Target, the chemotaxis protein CheY from Pseudomonadota (possibly a single domain of it): MSAGPHCSMLLVEDDPVDLDLILRALAPHIESDGIGIARDGEQVLAWVEHWEHGTHPPPQLILLDLKLPGIGGLEVLRRLRGSEPGRLIPVVVLTSSDEPRDIQAAYDLGANSYIVKPINYERFLEGLHQINRYWCRTNRPPS

Starting design, an 89-residue minibinder: DEFEEAKEDFEEAIDEFVEEAEEDGDVDEEEVKEIADDAKKDVDEAEKLRKKLLSSGRVSPEVVTAFMMVVLALQFSRFLEKYRRFRNR

Predicted structure:
Amino acid sequence: MSAGPHCSMLLVEDDPVDLDLILRALAPHIESDGIGIARDGEQVLAWVEHWEHGTHPPPQLILLDLKLPGIGGLEVLRRLRGSEPGRLIPVVVLTSSDEPRDIQAAYDLGANSYIVKPINYERFLEGLHQINRYWCRTNRPPS
Amino acid sequence: DEFEEAKEDFEEAIDEFVEEAEEDGDVDEEEVKEIADDAKKDVDEAEKLRKKLLSSGRVSPEVVTAFMMVVLALQFSRFLEKYRRFRNR
């Protein structure tokens, strides 16, 4: 577990390619030490124990992939919502599954939103590049 | 607002792709319009999600912005996927 003192977000994702892409999209906006990472369900449960014991602040938002090794993401969600700190944290499911049963199960278990990841890695890189390109090219002053 | 600027840039990119496709006389204009409309609908849904997260009072504006940039990147990649499949026929 490698979150800093300003835990903004917990990203639950096993795939190193998807992790890299999401971290690249987050990097201009959130300090990397504010992003916790869990690569499987057991690591999420370890985070919950730290929140319960007060050794780390809970995140403001959790991005949860349903396709995790070991304990699947729906079971992780169930356990999050069964814990006091996890009951209140917004959880957005971010997963490759578009199956109606998974969508319904996630909402039944208390997910706040459900987002289907693109299947095509190259198109995600292009999307990320386009957002960064336009934003960087629009040179606007702060305020 | 960073999200509003990215949203406007995304919508402009969609319009540029539509203009490029319309200049190519060998394209189905109705299919191009459907691809563009789907992308703009996705942008509207993203704005609804942003408002929901902000209104919850549990997530700071900085975290909402960061997350919504991920959402916009995902939506733009979906648009590009549909457009590239269309162009490769």

The site on the target combined helical residues (Ile22, Leu26, Arg123, Phe124, Gln130, Ile131), nonpolar strand residues (Leu61, Val92, Leu94, Ile115) and loops (His29, Gln60, Pro90, Pro118). The binder lay against it mainly through its third helix and the preceding loop.

All structures and outcomes here came from computation, and none was measured. Each variant was built on and compared with the reference, the best design up to that point.

## Variant 1

Ala73Glu was inferior to the starting design by the score. In the binder's third helix, Ala73 had rested against target Phe124 and Leu128, whereas the glutamate only grazed target Ala25, and the binder shifted. A carboxylate is costly to bury among nonpolar side chains, which probably explains the displacement.

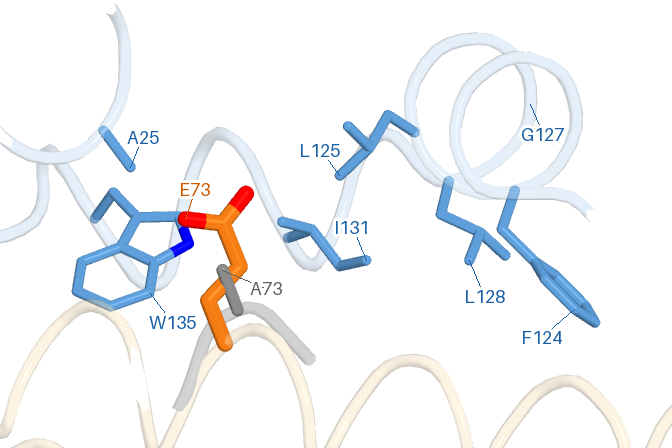
Ala73Glu near target Ala25, Phe124 and Leu128, with the old side chain in gray, the new one in orange and target residues in blue. Throughout, dashed lines are the polar contacts of just the one model drawn; the description keeps to bonds found in a majority of the models.

## Variant 2

Glu16Leu/Ala66Tyr/Phe76Asn was strongly disfavored by the calculation, and no reliable binding arrangement emerged. Binder Ala66 had sat against target His29 and Ile30, Phe76 against Gly127 and Gln130, and Glu16 only just within reach of Tyr134. Crowding by the tyrosine or loss of the phenylalanine's surface could have been responsible, but the mutations were not separated.

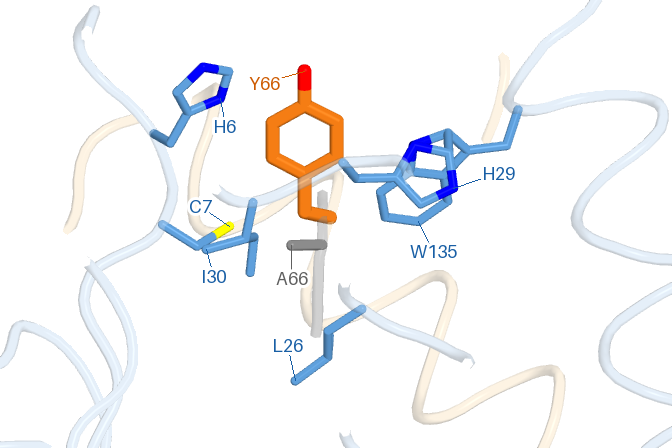
Ala66Tyr with target Leu26, His29 and Ile30.

## Variant 3

With Val59His/Ala73Trp/Leu80Tyr, computed binding went down sharply, and the complex could not be modelled with confidence. Binder Val59 had contacted target Gln60, and Leu80 had contacted Glu126. All three replacements added bulk. Tryptophan may have been too large for the space Ala73 occupied beside target Phe124 and Leu128, though its share was not isolated.

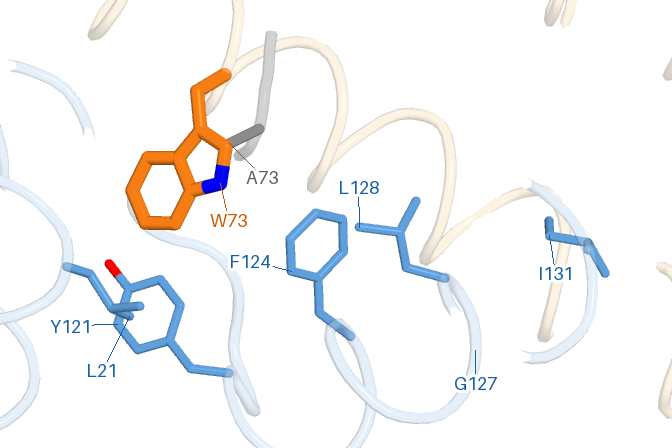
Ala73Trp among target Phe124, Gly127, Leu128 and Ile131.

## Variant 4

Glu2Ala/Glu8Lys/Leu74Phe gave a higher predicted affinity and became the reference. Leu74, in the third helix, had touched target Pro118 and Phe124. Phenylalanine kept both and also reached Leu94 and Lys117, suggesting that a flat ring filled this largely nonpolar pocket more completely.

In the first helix, Glu2Ala gave up a hydrogen bond to target His29, and position 8 had no lasting contact either way. Phe74 was thus the likeliest source of the gain, although it was not tested alone. All three mutations were carried forward.

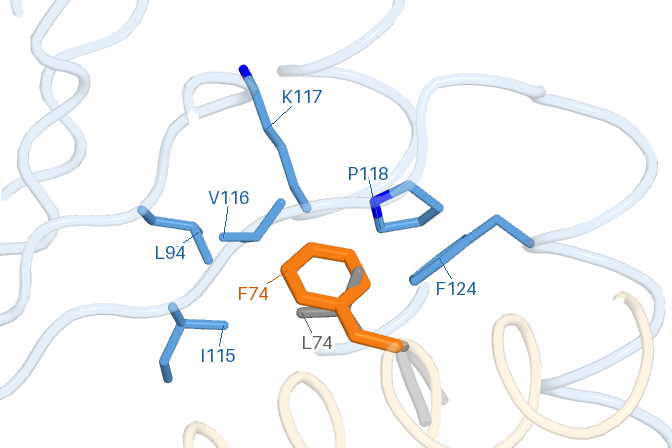
Leu74Phe with target Leu94, Lys117, Pro118 and Phe124.

## Variant 5

Thr65Glu was expected to hurt binding. Near the start of the third helix, Thr65 had brushed target His29, while the glutamate found no consistent partner. Elsewhere, binder Met69 and Ser77 gained contacts and Val63 lost target Ser8. These mixed changes did not clearly explain the decline.

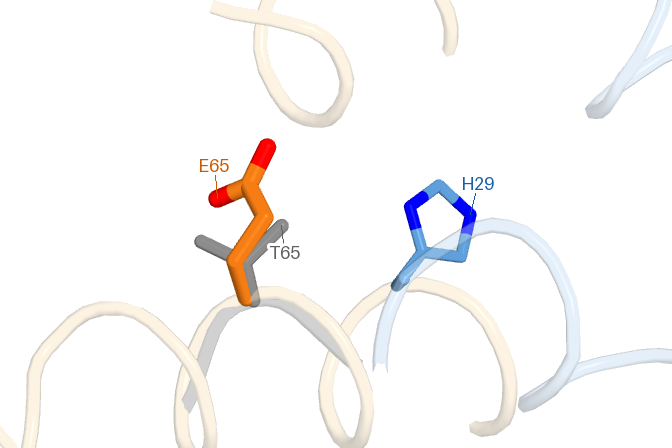
Thr65Glu beside target His29.

## Variant 6

Computed binding fell steeply with Gln75Arg. Binder Gln75 had made no persistent contact, and the arginine only skimmed target Ile115. A long, charged side chain may be unwelcome beside that nonpolar strand residue, but so small a contact change left the size of the loss unexplained.

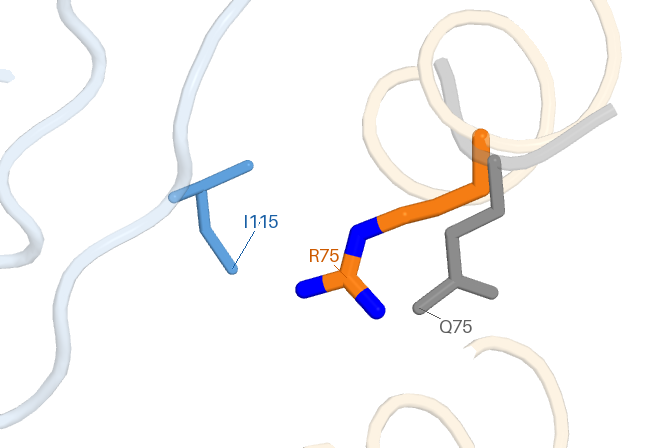
Gln75Arg beside target Ile115.

## Variant 7

Asp9Phe/Met69Tyr/Leu72Tyr was disfavored by the calculation. Binder Met69 had touched only target His29, whereas Tyr69 also reached Ala25, Leu128, Ile131 and Trp135 and hydrogen-bonded to Asn132. Phe9 met target Ile131 and Tyr134, and Tyr72 met Trp135, where the old residues had made only glancing contacts.

Meanwhile, binder Arg58, Val63 and Phe67 lost target Pro90, Ser8 and Ile115, respectively. The added rings may have enlarged one side of the interface at the expense of the fit on the other.

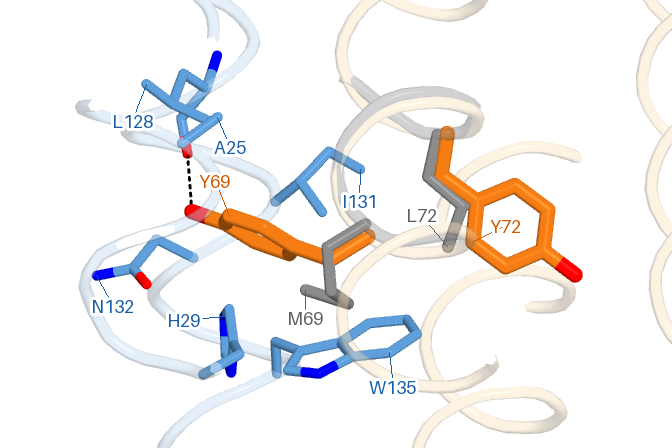
Met69Tyr and Leu72Tyr with target His29, Ile131, Asn132 and Trp135.

## Variant 8

Arg58Leu/Ser60Ala/Val71Ile was far inferior by the score. In the binder's loop, Arg58 had lain against target Leu88 and Pro90, while leucine made only faint contact with Gln60 and Leu88. Ala60 kept the backbone hydrogen bond to target Gln60 but, lacking a hydroxyl, lost the side-chain one. Position 71 touched target Ile115 as either residue. A loosened loop was a plausible cause, without singling out one mutation.

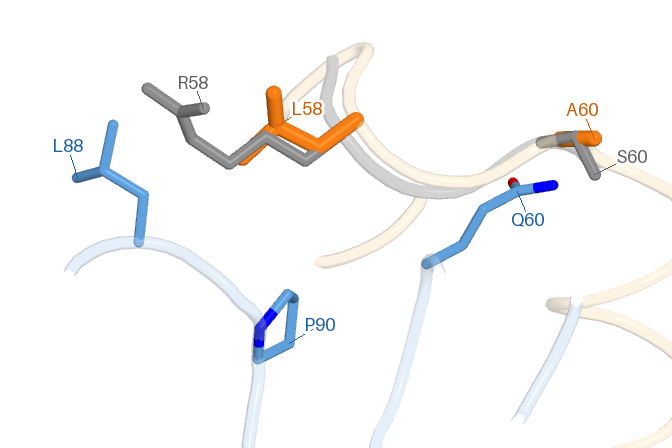
Arg58Leu and Ser60Ala with target Gln60, Leu88 and Pro90.

## Variant 9

Predicted affinity was lower for Lys52Phe/Ser60Asn/Phe74Trp. Binder Trp74 retained the phenylalanine's partners and added target Ile22 and Ile115. However, Phe52 traded the lysine's hydrogen bond to the target Asn112 backbone for packing against Pro90 and Asn112, and Asn60 lost both hydrogen bonds to Gln60. The missing polar bonds may have outweighed the added packing, or the tryptophan may have overfilled its pocket.

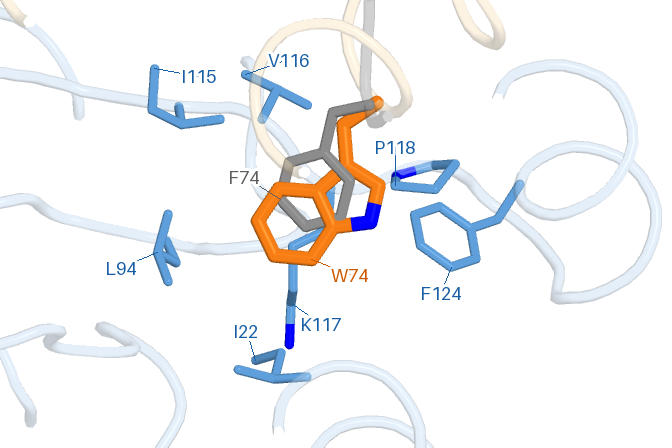
Phe74Trp with target Ile22, Leu94, Ile115, Pro118 and Phe124.

## Variant 10

Phe76Tyr left computed binding essentially unchanged and was not kept. The binder's ring still lay on target Gln130 and Ile131 and now also touched Gly127. The added hydroxyl made no hydrogen bond to the target, consistent with either aromatic residue serving equally well.

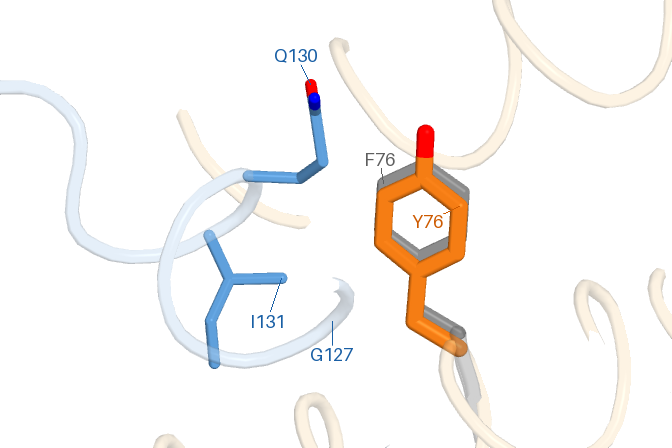
Phe76Tyr with target Gly127, Gln130 and Ile131.

## Variant 11

Arg58Leu alone was inferior by the score. The leucine kept target Pro90 but lost Leu88, so the arginine's longer reach appeared to matter more than extra hydrophobicity in this binder loop. The decline was smaller than in variant 8, implying that Ser60Ala, Val71Ile or both had added to that loss.

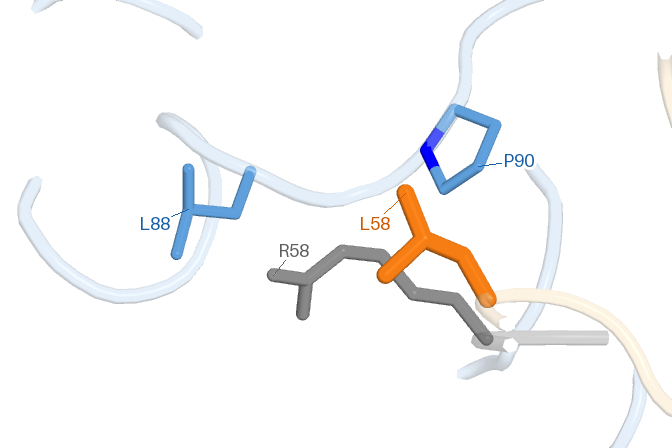
Arg58Leu with target Leu88 and Pro90.

## Variant 12

The calculation disfavored Glu81Leu. Late in the third helix, Glu81 had both lain against target Arg123 and formed a salt bridge with it. Leucine preserved the contact but could not pair with the charge, which probably accounted for the decline. Binder Arg58 also lost target Pro90.

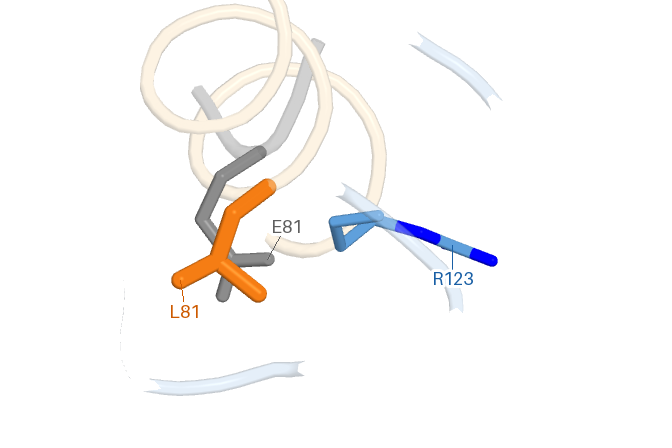
Glu81Leu beside target Arg123.

## Variant 13

Glu62Trp was expected to hurt binding substantially. At the start of the third helix, Glu62 had been only marginally in contact with target His29 and Ile30. Tryptophan pressed against His29 and hydrogen-bonded to its backbone, while binder Val63 lost target Leu61. The bulky ring may have disturbed the seating of the helix, but the contacts alone did not account for so large a drop.

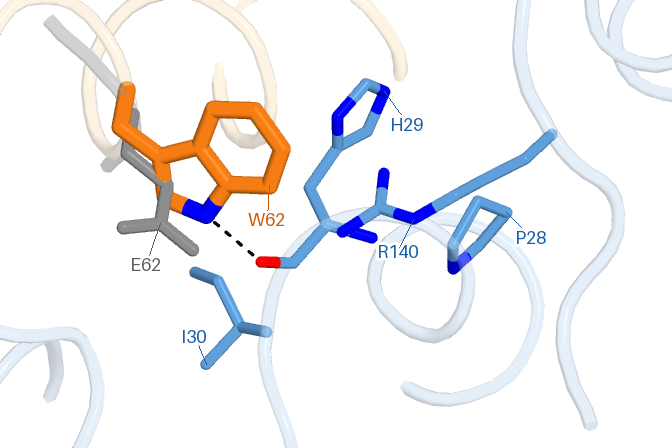
Glu62Trp with target Pro28, His29 and Ile30.

## Variant 14

Phe67Ala was favored by the calculation and became the reference. In the third helix, Phe67 had contacted target Leu61, Leu63, Val92 and Ile115, and alanine retained only Leu61. Yet binder Leu53 gained target Leu61 and Pro90, and Val59 gained Pro90, although Arg58 and Val63 lost some contacts.

Removing the ring may have let the second helix and loop settle closer to the target. A residue with many contacts was not necessarily the best fit for its position.

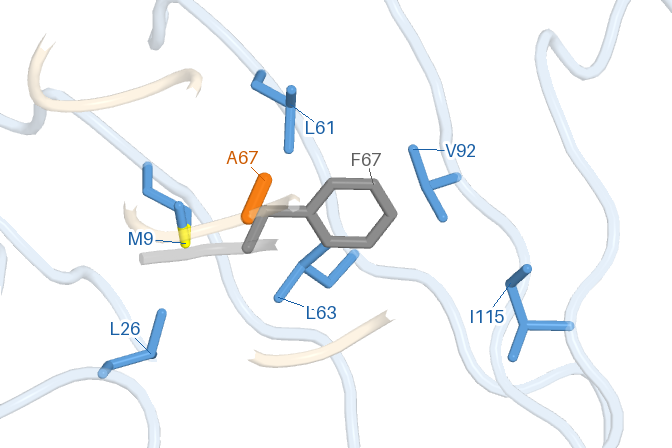
Phe67Ala with target Leu61, Leu63, Val92 and Ile115.

## Variant 15

Computed binding went down with Leu53Ile. From the binder's second helix, Leu53 had bridged target Leu61 and Pro90, whereas isoleucine reached only Pro90. Binder Thr65 also lost target His29. The two side chains are the same size, so the difference probably lay in shape, with isoleucine branching closer to the backbone.

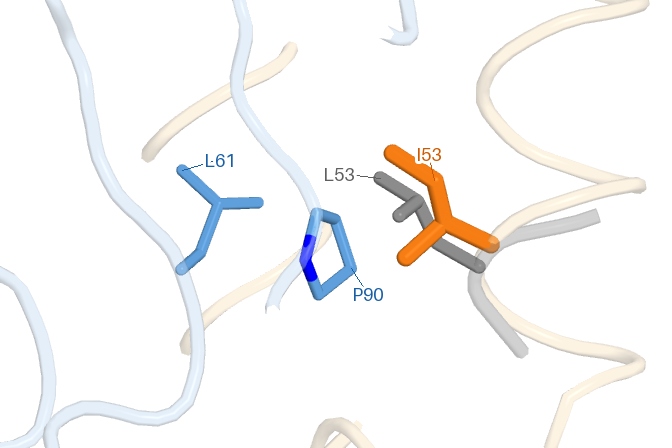
Leu53Ile with target Leu61 and Pro90.

## Variant 16

Glu16Tyr/Phe74Met/Phe76Pro had a much lower predicted affinity. Binder position 16 stayed clear of the target. In the current reference, Phe74 also reached target Ile22 and Ile115, and methionine kept every partner except Ile22. Pro76 exchanged target Gln130 for Trp135, and binder Glu81 lost Arg123. Proline lacks the backbone hydrogen needed within a helix, making distortion a likely but unproven cause.

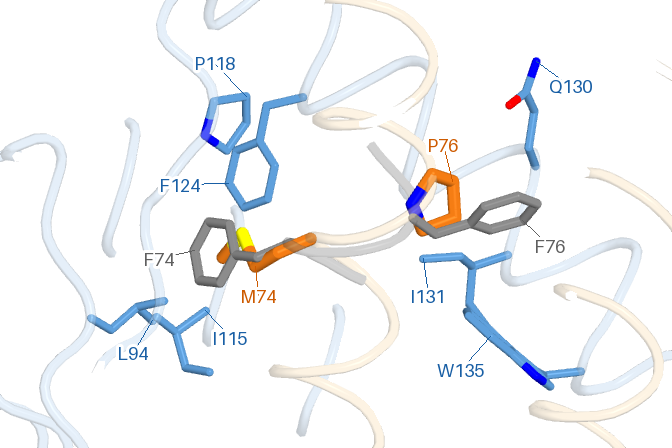
Phe74Met and Phe76Pro with target Leu94, Phe124, Gln130, Ile131 and Trp135.

## Variant 17

Ala66Glu/Phe74Arg/Ser77Pro was markedly inferior by the score and yielded no trustworthy complex. The mutations put charges where binder Ala66 had met target His29 and Ile30 and where Phe74 had filled its pocket. They also put a proline where Ser77 had touched target Pro118, Arg123 and Phe124. Either buried charge or a distorted helix could explain the result.

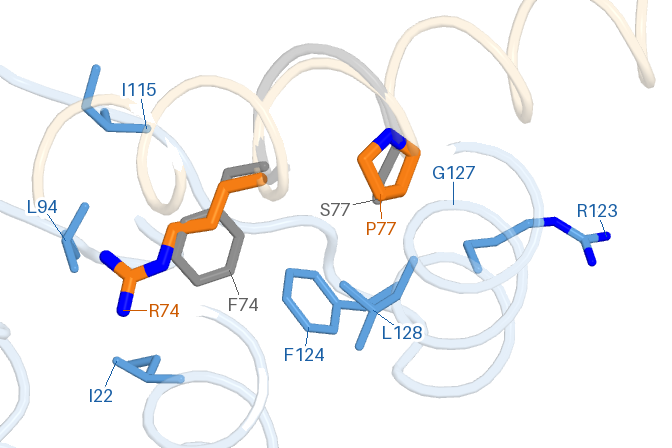
Phe74Arg and Ser77Pro, with the variant overlaid on the earlier design's pose, near target Ile22, Leu94, Arg123 and Phe124.

## The resulting design

The best design overall was variant 14, carrying Glu2Ala/Glu8Lys/Phe67Ala/Leu74Phe. It was far superior to the start by the score, and its interface was predicted with confidence.

Final sequence: DAFEEAKKDFEEAIDEFVEEAEEDGDVDEEEVKEIADDAKKDVDEAEKLRKKLLSSGRVSPEVVTAAMMVVLAFQFSRFLEKYRRFRNR

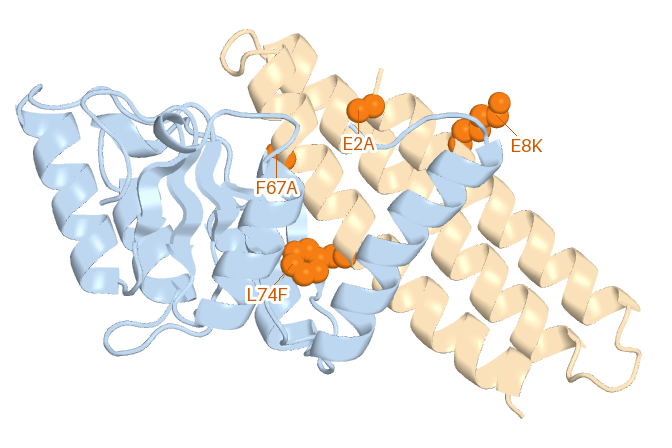
The whole final complex, with the target in pale blue, the binder in pale orange and side chains that differ from the start as orange spheres.

## What the predictions favored

The predictions favored a helix with large and small side chains in particular places. Phenylalanine at binder position 74 filled the pocket around target Ile22, Leu94, Ile115, Pro118 and Phe124. Alanine was preferred at 67, facing target Leu61, and at 73, facing Phe124, and it also survived at 66. Position 76 accepted phenylalanine or tyrosine against target Gln130 and Ile131.

Around that core, the calculations favored binder Leu53 across target Leu61 and Pro90, Arg58 reaching Leu88, and an acidic residue at 81 beside Arg123. Ser60, with its hydrogen bonds to target Gln60, also appeared worth keeping, though it was changed only in combinations.

The changes to avoid, by these predictions, were glutamate at binder position 65 or 73, arginine at 75, tryptophan at 62 and probably proline within the third helix. Extra aromatic surface did not reliably improve computed binding, and good fit appeared to matter more than the number of contacts.